The starting design is a nanobody (VHH) that the model cannot place with confidence on its target, a cold shock domain-containing protein from Anaerolineae. All structures and binding effects here are computed, not measured. Residues are numbered sequentially along each chain, not by an antibody scheme.

Target: MGQRYRSTVKWFSNLKGYGFLNPISDGGRDIIIHQREVRRDRPDEYVQFHEGDRVEFTLTETDKGLRALEVQRV

Starting design: QVQLVESGGGLVQAGASLRLSCAASGSIDSSPINIFGWYRQAPGKQRELVAAIVDGDGYTNYADSVKGRFTISRDRAKNMVYLQMNSLKPEDTAVYYCNFAQLSPRSERESWGQGTQVTVSS

Backbone model:
């Protein structure tokens, strides 16, 4: 299991299944959050997010920017 | 600027299939997230999401009312987005709109097509 980070949801479109998290540090980059990468207890569960929700995740870099993996609300 | 042109609407009987097409053209910038979608609006109702597909990785999302019956797909080579509609019901009657959304940390920009009428008779 990789390094786990925490941040808050900047905004999330529950309709489209995409959004952004605030950076993990001052001056950092916003982090892409995608419904596909959300950790869930049941396979068909749709986990909703709202601005300000706290989340824990593994961080990876892609050609589109920083992306959160194995996202869990905390 | 992205221009969207829908086609494939019409009048069909319940149980029939239809395939909607959306031709996309124009400038697509390098937004972190680009999403094509189909929305619909029935008379007297609010416009609702039917299906969305993320350009690039192909993630899809569907309204509960259409899961298992409708399929969104993307042909990047032809710059087309499709909505295959099977087992059509009268409650699927609506104007269907193609949508393109470009998402960044601070904004969302959208382009809409003109709409195509789908009418399902019982």
């Amino acid at each position: 299991m990789g390094q786990r980070y925490r941040s808050t949801v900047k905004w999330f479109s529950n309709l489209k299944g995409y959004g952004f998290l605030n950076p993990i540090s001052d001056g950092g980059r916003d982090i892409i959050i995608h419904q596909r990468e959300v950790r869930r207890d049941r396979p068909d569960e749709y986990v909703q997010f709202h601005e300000g929700d706290r989340v824990e995740f593994t961080l990876t870099e892609t050609d589109k920017g920083l992306r959160a993996l194995e996202v869990q609300r905390v | 600027q992205v221009q969207l042109v829908e086609s494939g609407g019409g009048l069909v009987q319940a149980g029939a299939s239809l395939r909607l097409s959306c031709a996309a053209s124009g400038s697509i910038d390098s937004s972190p997230i680009n999403i094509f979608g189909w929305y619909r609006q029935a008379p007297g109702k609010q416009r609702e999401l039917v299906a969305a597909i993320v350009d690039g990785d192909g993630y899809t999302n569907y309204a509960d009312s259409v899961k298992g019956r409708f399929t969104i797909s993307r042909d990047r080579a032809k710059n087309m987005v499709y909505l295959q509609m099977n087992s059509l019901k009268p409650e699927d009657t609506a104007v269907y709109y193609c949508n393109f959304a470009q998402l960044s940390p601070r904004s969302e920009r959208e382009s809409w097509g003109q709409g195509t009428q789908v009418t399902v008779s019982s």

The edit I35V shortens binder Ile35 in CDR1, which has no assignable contacts. Given this edit, the model expects essentially unaltered binding. The pose stays uncertain, and the starting design remains the parent sequence.

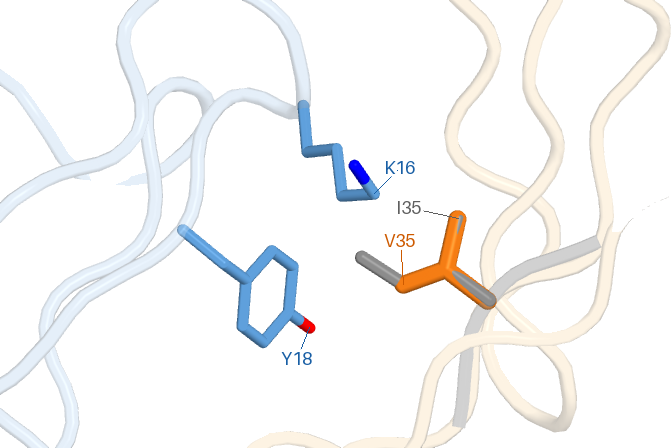
I35V near target Lys16 and Tyr18, with the old side chain gray, the new one orange and target residues blue. These views use one predicted model apiece and draw its polar contacts as dashes; some don't hold up in repeat predictions, and the text doesn't count them.

The edits I35R and Y59F put a positive charge in CDR1 and remove a hydroxyl from CDR2, at positions with no established partners. In our computational screen, the pair is predicted to weaken binding. No reliable pose emerges to explain why, and both are dropped.

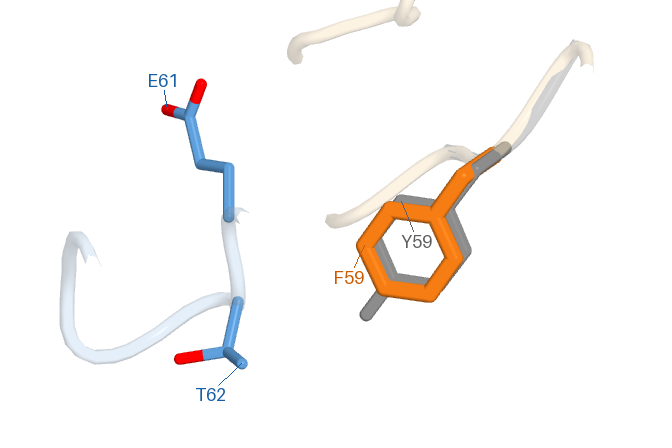
Y59F near target Glu61 and Thr62, with the old binder superimposed on the new pose.

The next variant combines I35L with V54T in CDR2, again at residues without defined contacts. With these edits, the binder appears in the model to bind more tightly. A defined pose emerges: Leu35 packs against target Lys16 and Tyr18, while Thr54 hydrogen-bonds to Tyr18. A reshaped aliphatic side chain and a new hydroxyl plausibly complement that tyrosine, though their contributions cannot be separated. This variant becomes the parent sequence.

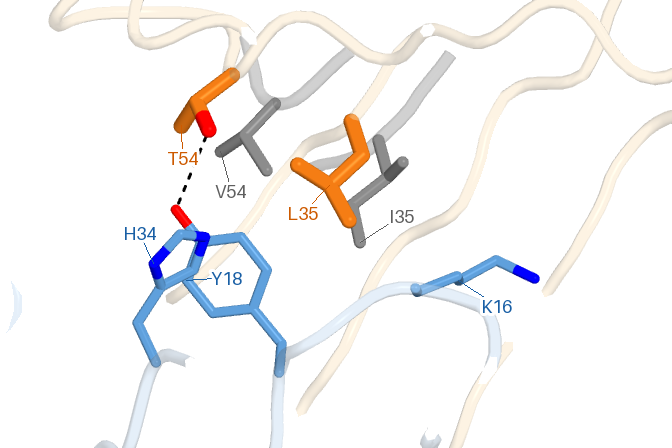
I35L and V54T with target Lys16, Tyr18 and His34.

L35M replaces that leucine, and S104D alters a CDR3 serine whose backbone hydrogen-bonds to target Trp11. This variant is expected to show weaker binding than the parent sequence. The pose becomes uncertain, perhaps through methionine's flexibility or the added charge, and neither edit is kept.

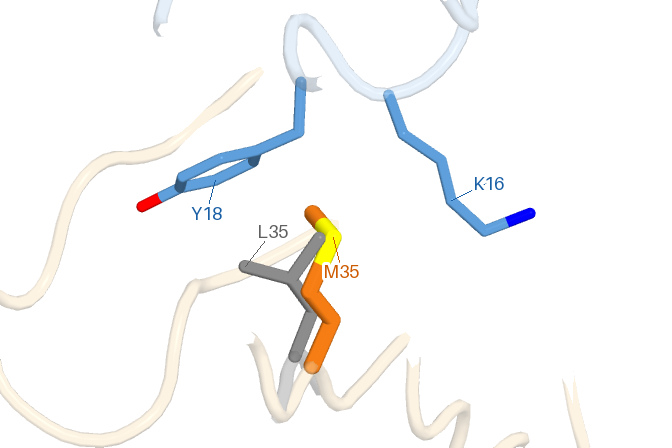
L35M with target Lys16 and Tyr18.

P32Y and L103Y put tyrosines in place of CDR1 Pro32, which rests on target Phe20, and CDR3 Leu103, which lies against target Trp11 and Tyr18. Under this variant, interaction is predicted to be strongly disfavoured. The model no longer settles on a pose. The rings may fit poorly against an already aromatic surface, and both are rejected.

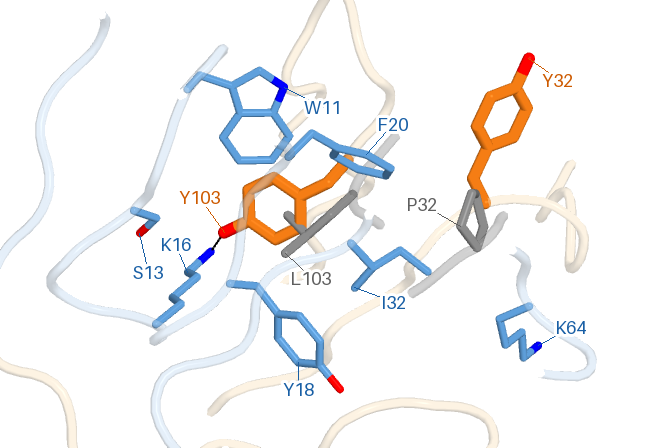
P32Y and L103Y amid target Trp11, Lys16, Tyr18 and Phe20.

D57Q neutralises CDR2 Asp57, the salt-bridge partner of target Arg36, while S104T adds a branch to the serine bonded to Trp11. Given these edits, the model expects diminished binding, and they are discarded. The pose is unreliable. Losing the charge pair is a plausible cause, but the threonine may also contribute.

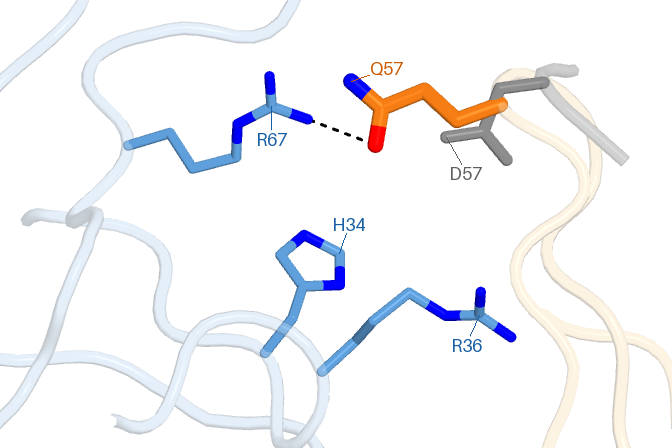
D57Q near target His34, Arg36 and Arg67.

N99T and A101T alter two CDR3 residues at target Lys16, which Asn99 grazes and Ala101 packs against. In our screen, the pair is predicted to weaken binding. Thr99 has no consistent partner and Thr101 only brushes the lysine, suggesting that branched, polar side chains fit less well here. The parent sequence stands.

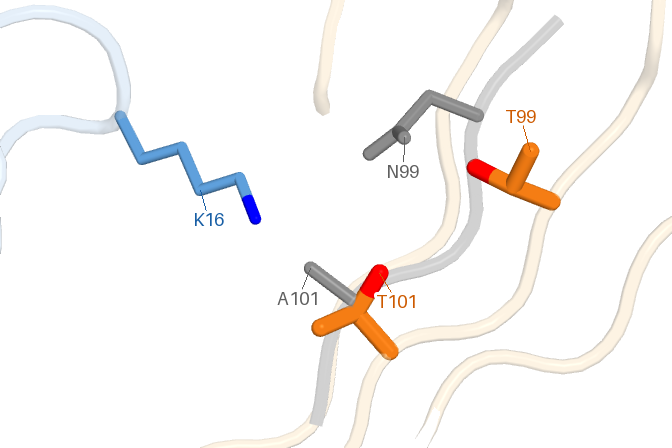
N99T and A101T beside target Lys16.

Y59F now changes a tyrosine lying against target His34 and Arg36, and S104P replaces the serine bonded to Trp11. With both, the modelled binder appears to bind much less tightly, and neither is retained. No dependable pose remains. Proline lacks an amide hydrogen and restricts the backbone, which could disturb the Trp11 bond, although Y59F is never tested alone.

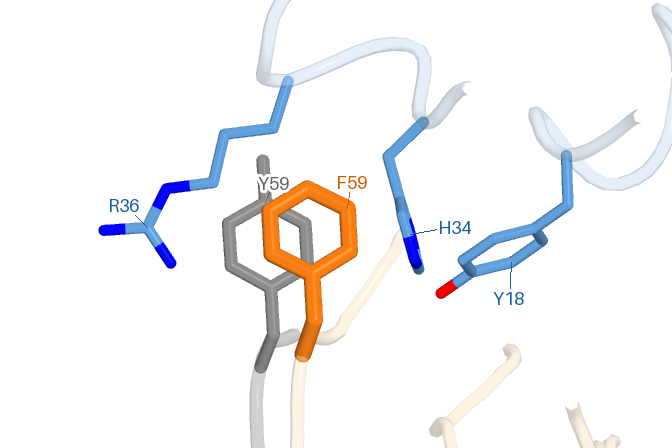
Y59F with target Tyr18, His34 and Arg36.

S104Q changes only Ser104, the backbone partner of target Trp11. This variant is expected to show far weaker binding than the parent sequence and is dropped. One edit suffices to unsettle the pose. Although the contact runs through the backbone, the side chain evidently matters, perhaps by shaping the loop.

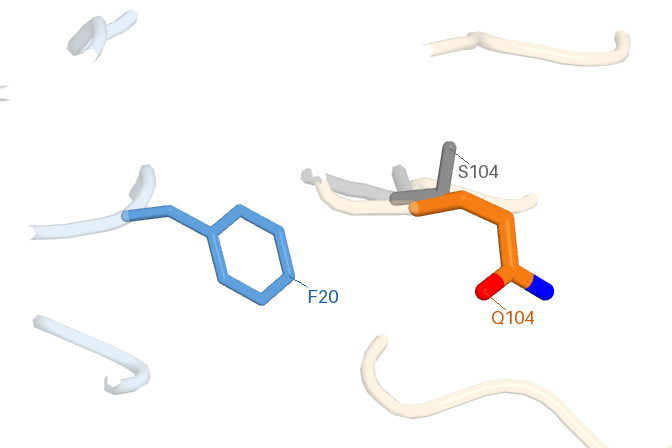
S104Q near target Phe20.

L103F and S104I enlarge the adjacent residues that pack on target Trp11 and Tyr18 and hydrogen-bond to Trp11, respectively. Under this variant, interaction is predicted to be heavily disfavoured. The placement is again uncertain, suggesting that added hydrophobic bulk does not suit this stretch. Both edits are set aside.

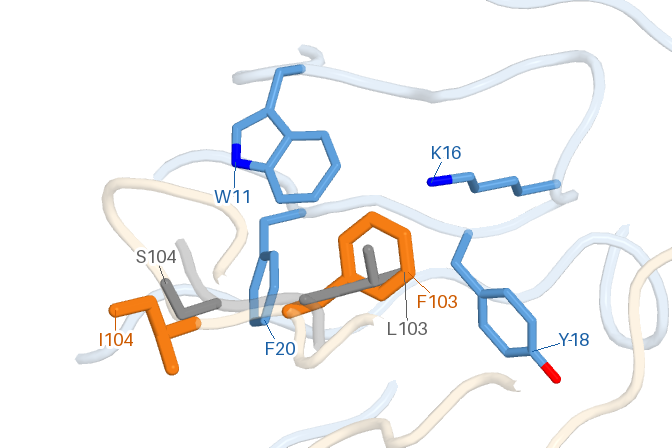
L103F and S104I with target Trp11, Lys16, Tyr18 and Phe20.

S30D and T54D introduce acids at CDR1 Ser30, which has no stable partner, and Thr54, which hydrogen-bonds to target Tyr18. Given these edits, the model expects improved binding. Asp54 keeps the bond, and binder Asp30 lightly touches target Lys64. A carboxylate may accept the tyrosine's hydrogen bond better, and negative charge may suit the nearby basic residues, but neither edit is isolated. Both enter the parent sequence.

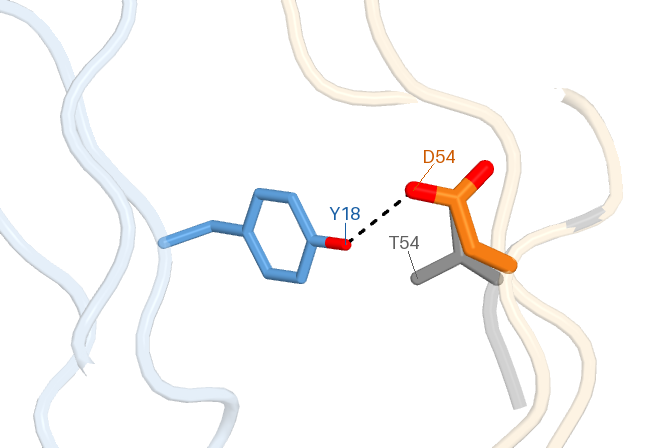
T54D with target Tyr18.

L103N makes the leucine on target Trp11 and Tyr18 polar, while S107A removes the hydroxyl from a CDR3 serine that skims Trp11. In our screen, the pair is predicted to weaken binding sharply and is not kept. The pose loses definition, possibly because an amide covers the aromatic rings poorly.

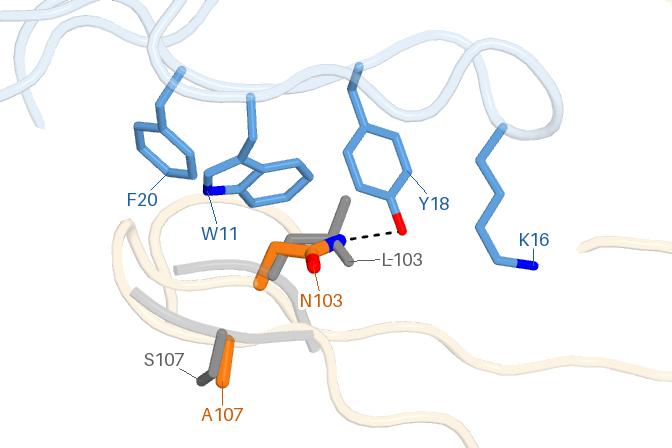
L103N and S107A with target Trp11, Lys16, Tyr18 and Phe20.

P32I replaces the proline resting on target Phe20. With this edit, the binder appears in the model to bind about as tightly. The new isoleucine packs against target Phe20 and Ile32, but binder Ile33 loses its contact with Phe20. Gain and loss may cancel, and the parent sequence keeps proline.

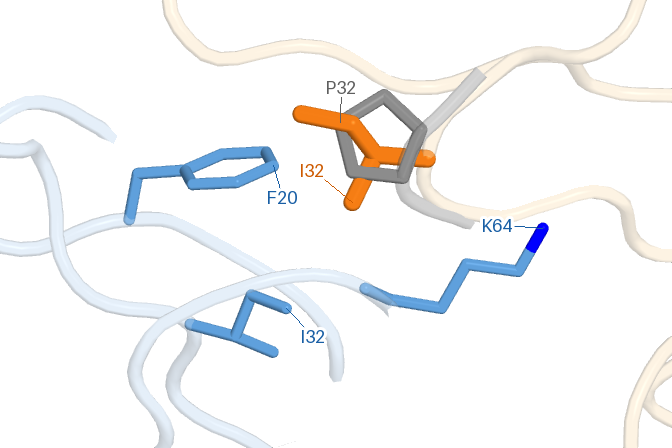
P32I with target Phe20, Ile32 and Lys64.

L35A trims the leucine on target Lys16 and Tyr18, and S107T enlarges the serine at the edge of Trp11. This variant is expected to show much weaker binding than the parent sequence. Ala35 retains only Tyr18, and Thr107 makes no lasting contact. Binder Leu49 and Asn61 engage target Leu15, but Asp54, Ala101 and Ser104 lose their links to Tyr18, Lys16 and Trp11. The binder seems to shift, perhaps for lack of leucine's bulk, and both edits are discarded.

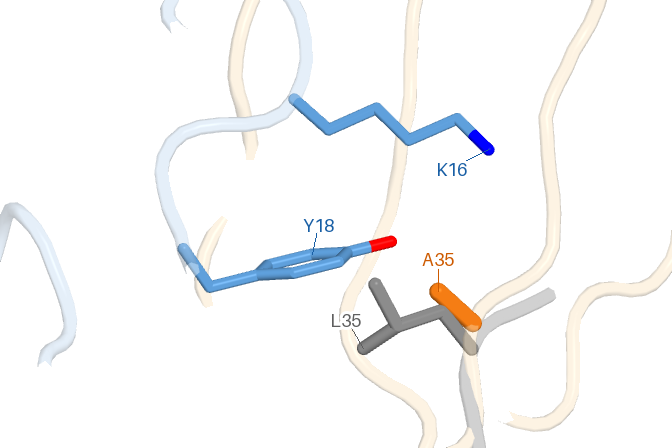
L35A with target Lys16 and Tyr18.

L103T alone replaces the leucine against target Trp11 and Tyr18. Under this variant, interaction is predicted to be strongly disfavoured. Thr103 touches both rings and even hydrogen-bonds to Tyr18, while binder Leu49 gains contact with target Leu15. However, binder Tyr39 leaves Leu15, Asp54 loses its Tyr18 bond, and Ala101 leaves Lys16. Leucine's shape and nonpolar surface probably keep the surrounding contacts aligned, so it stays.

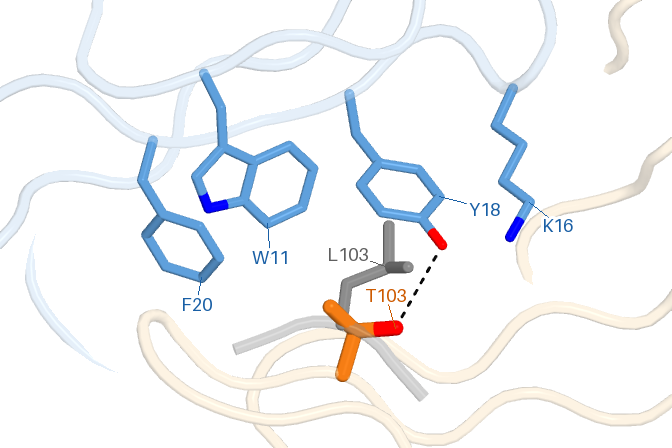
L103T with target Trp11, Lys16, Tyr18 and Phe20.

S107G removes the side chain of the serine that skims target Trp11. Given this edit, the model expects improved binding. Gly107 still only brushes Trp11, while binder Ile33 stops packing on target Ile32 and Glu110 on target Lys16. The contacts do not explain the gain, though glycine may let CDR3 bend more favourably. The edit joins the parent sequence.

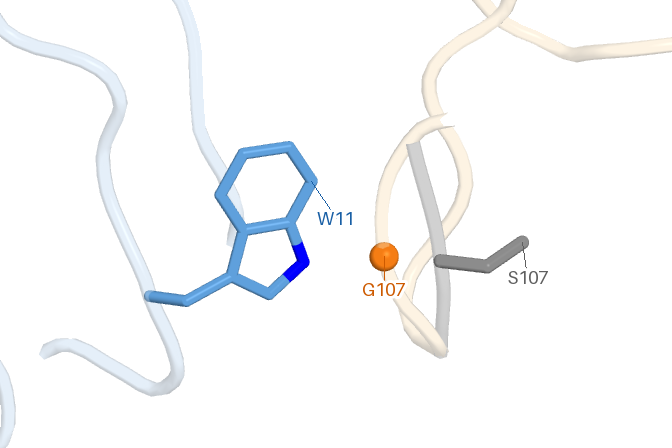
S107G beside target Trp11.

I33M changes a CDR1 residue lying on target Tyr18 and Phe20, and S104A removes the hydroxyl from the serine bonded to Trp11. In our screen, the pair is predicted to weaken binding greatly. Met33 keeps Tyr18 but exchanges Phe20 for target Ile32, and Ala104 preserves the backbone bond. Lost aromatic packing or the missing hydroxyl could be responsible, and neither edit is adopted.

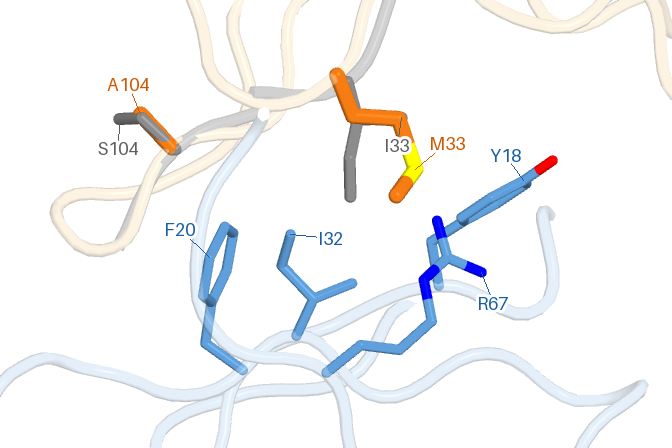
I33M and S104A with target Tyr18, Phe20, Ile32 and Arg67.

The best design is the S107G variant, which differs from the start by S30D, I35L, V54D (by way of threonine) and S107G. Its interface is confidently modelled, and its predicted binding is far better than that of the starting design.

Final design: QVQLVESGGGLVQAGASLRLSCAASGSIDDSPINLFGWYRQAPGKQRELVAAIDDGDGYTNYADSVKGRFTISRDRAKNMVYLQMNSLKPEDTAVYYCNFAQLSPRGERESWGQGTQVTVSS

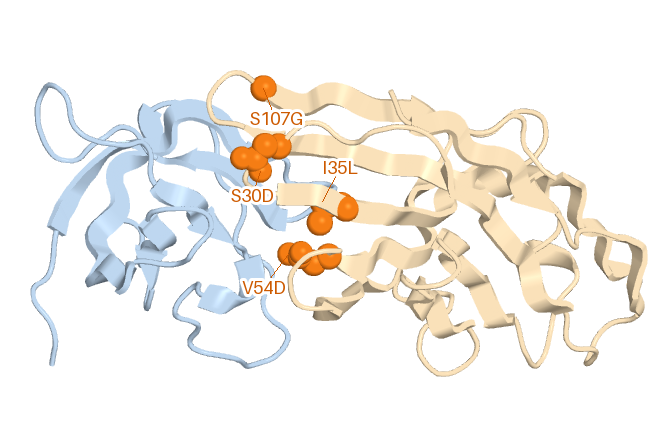
The final complex, with the target pale blue, the binder pale orange and side chains that differ from the start as orange spheres.

The predictions favour aliphatic side chains over the target's aromatic strand residues: binder Leu103 on Trp11 and Tyr18, Ile33 on Tyr18 and Phe20, and Pro32 or isoleucine on Phe20. Leu35 covers target Tyr18 and Lys16, with the small Ala101 also against the lysine. Binder Ser104 and Pro105 make backbone hydrogen bonds to Trp11, and Pro105 also packs against target Phe20 and Asp30.

Around this core, the model favours acids. Binder Asp54 hydrogen-bonds to target Tyr18, Glu108 and Glu110 form salt bridges with Lys16, and Asp57 pairs with the helical Arg36, where Tyr59 packs against both Arg36 and His34. Glycine is preferred at binder position 107.

The predictions argue most clearly against replacing Leu103 or Ser104. Every variant doing so fares worse, although only L103T and S104Q are tested alone. They also discourage new contacts, such as the Thr103 hydrogen bond, that come at the expense of the existing hold on target Lys16 and Tyr18.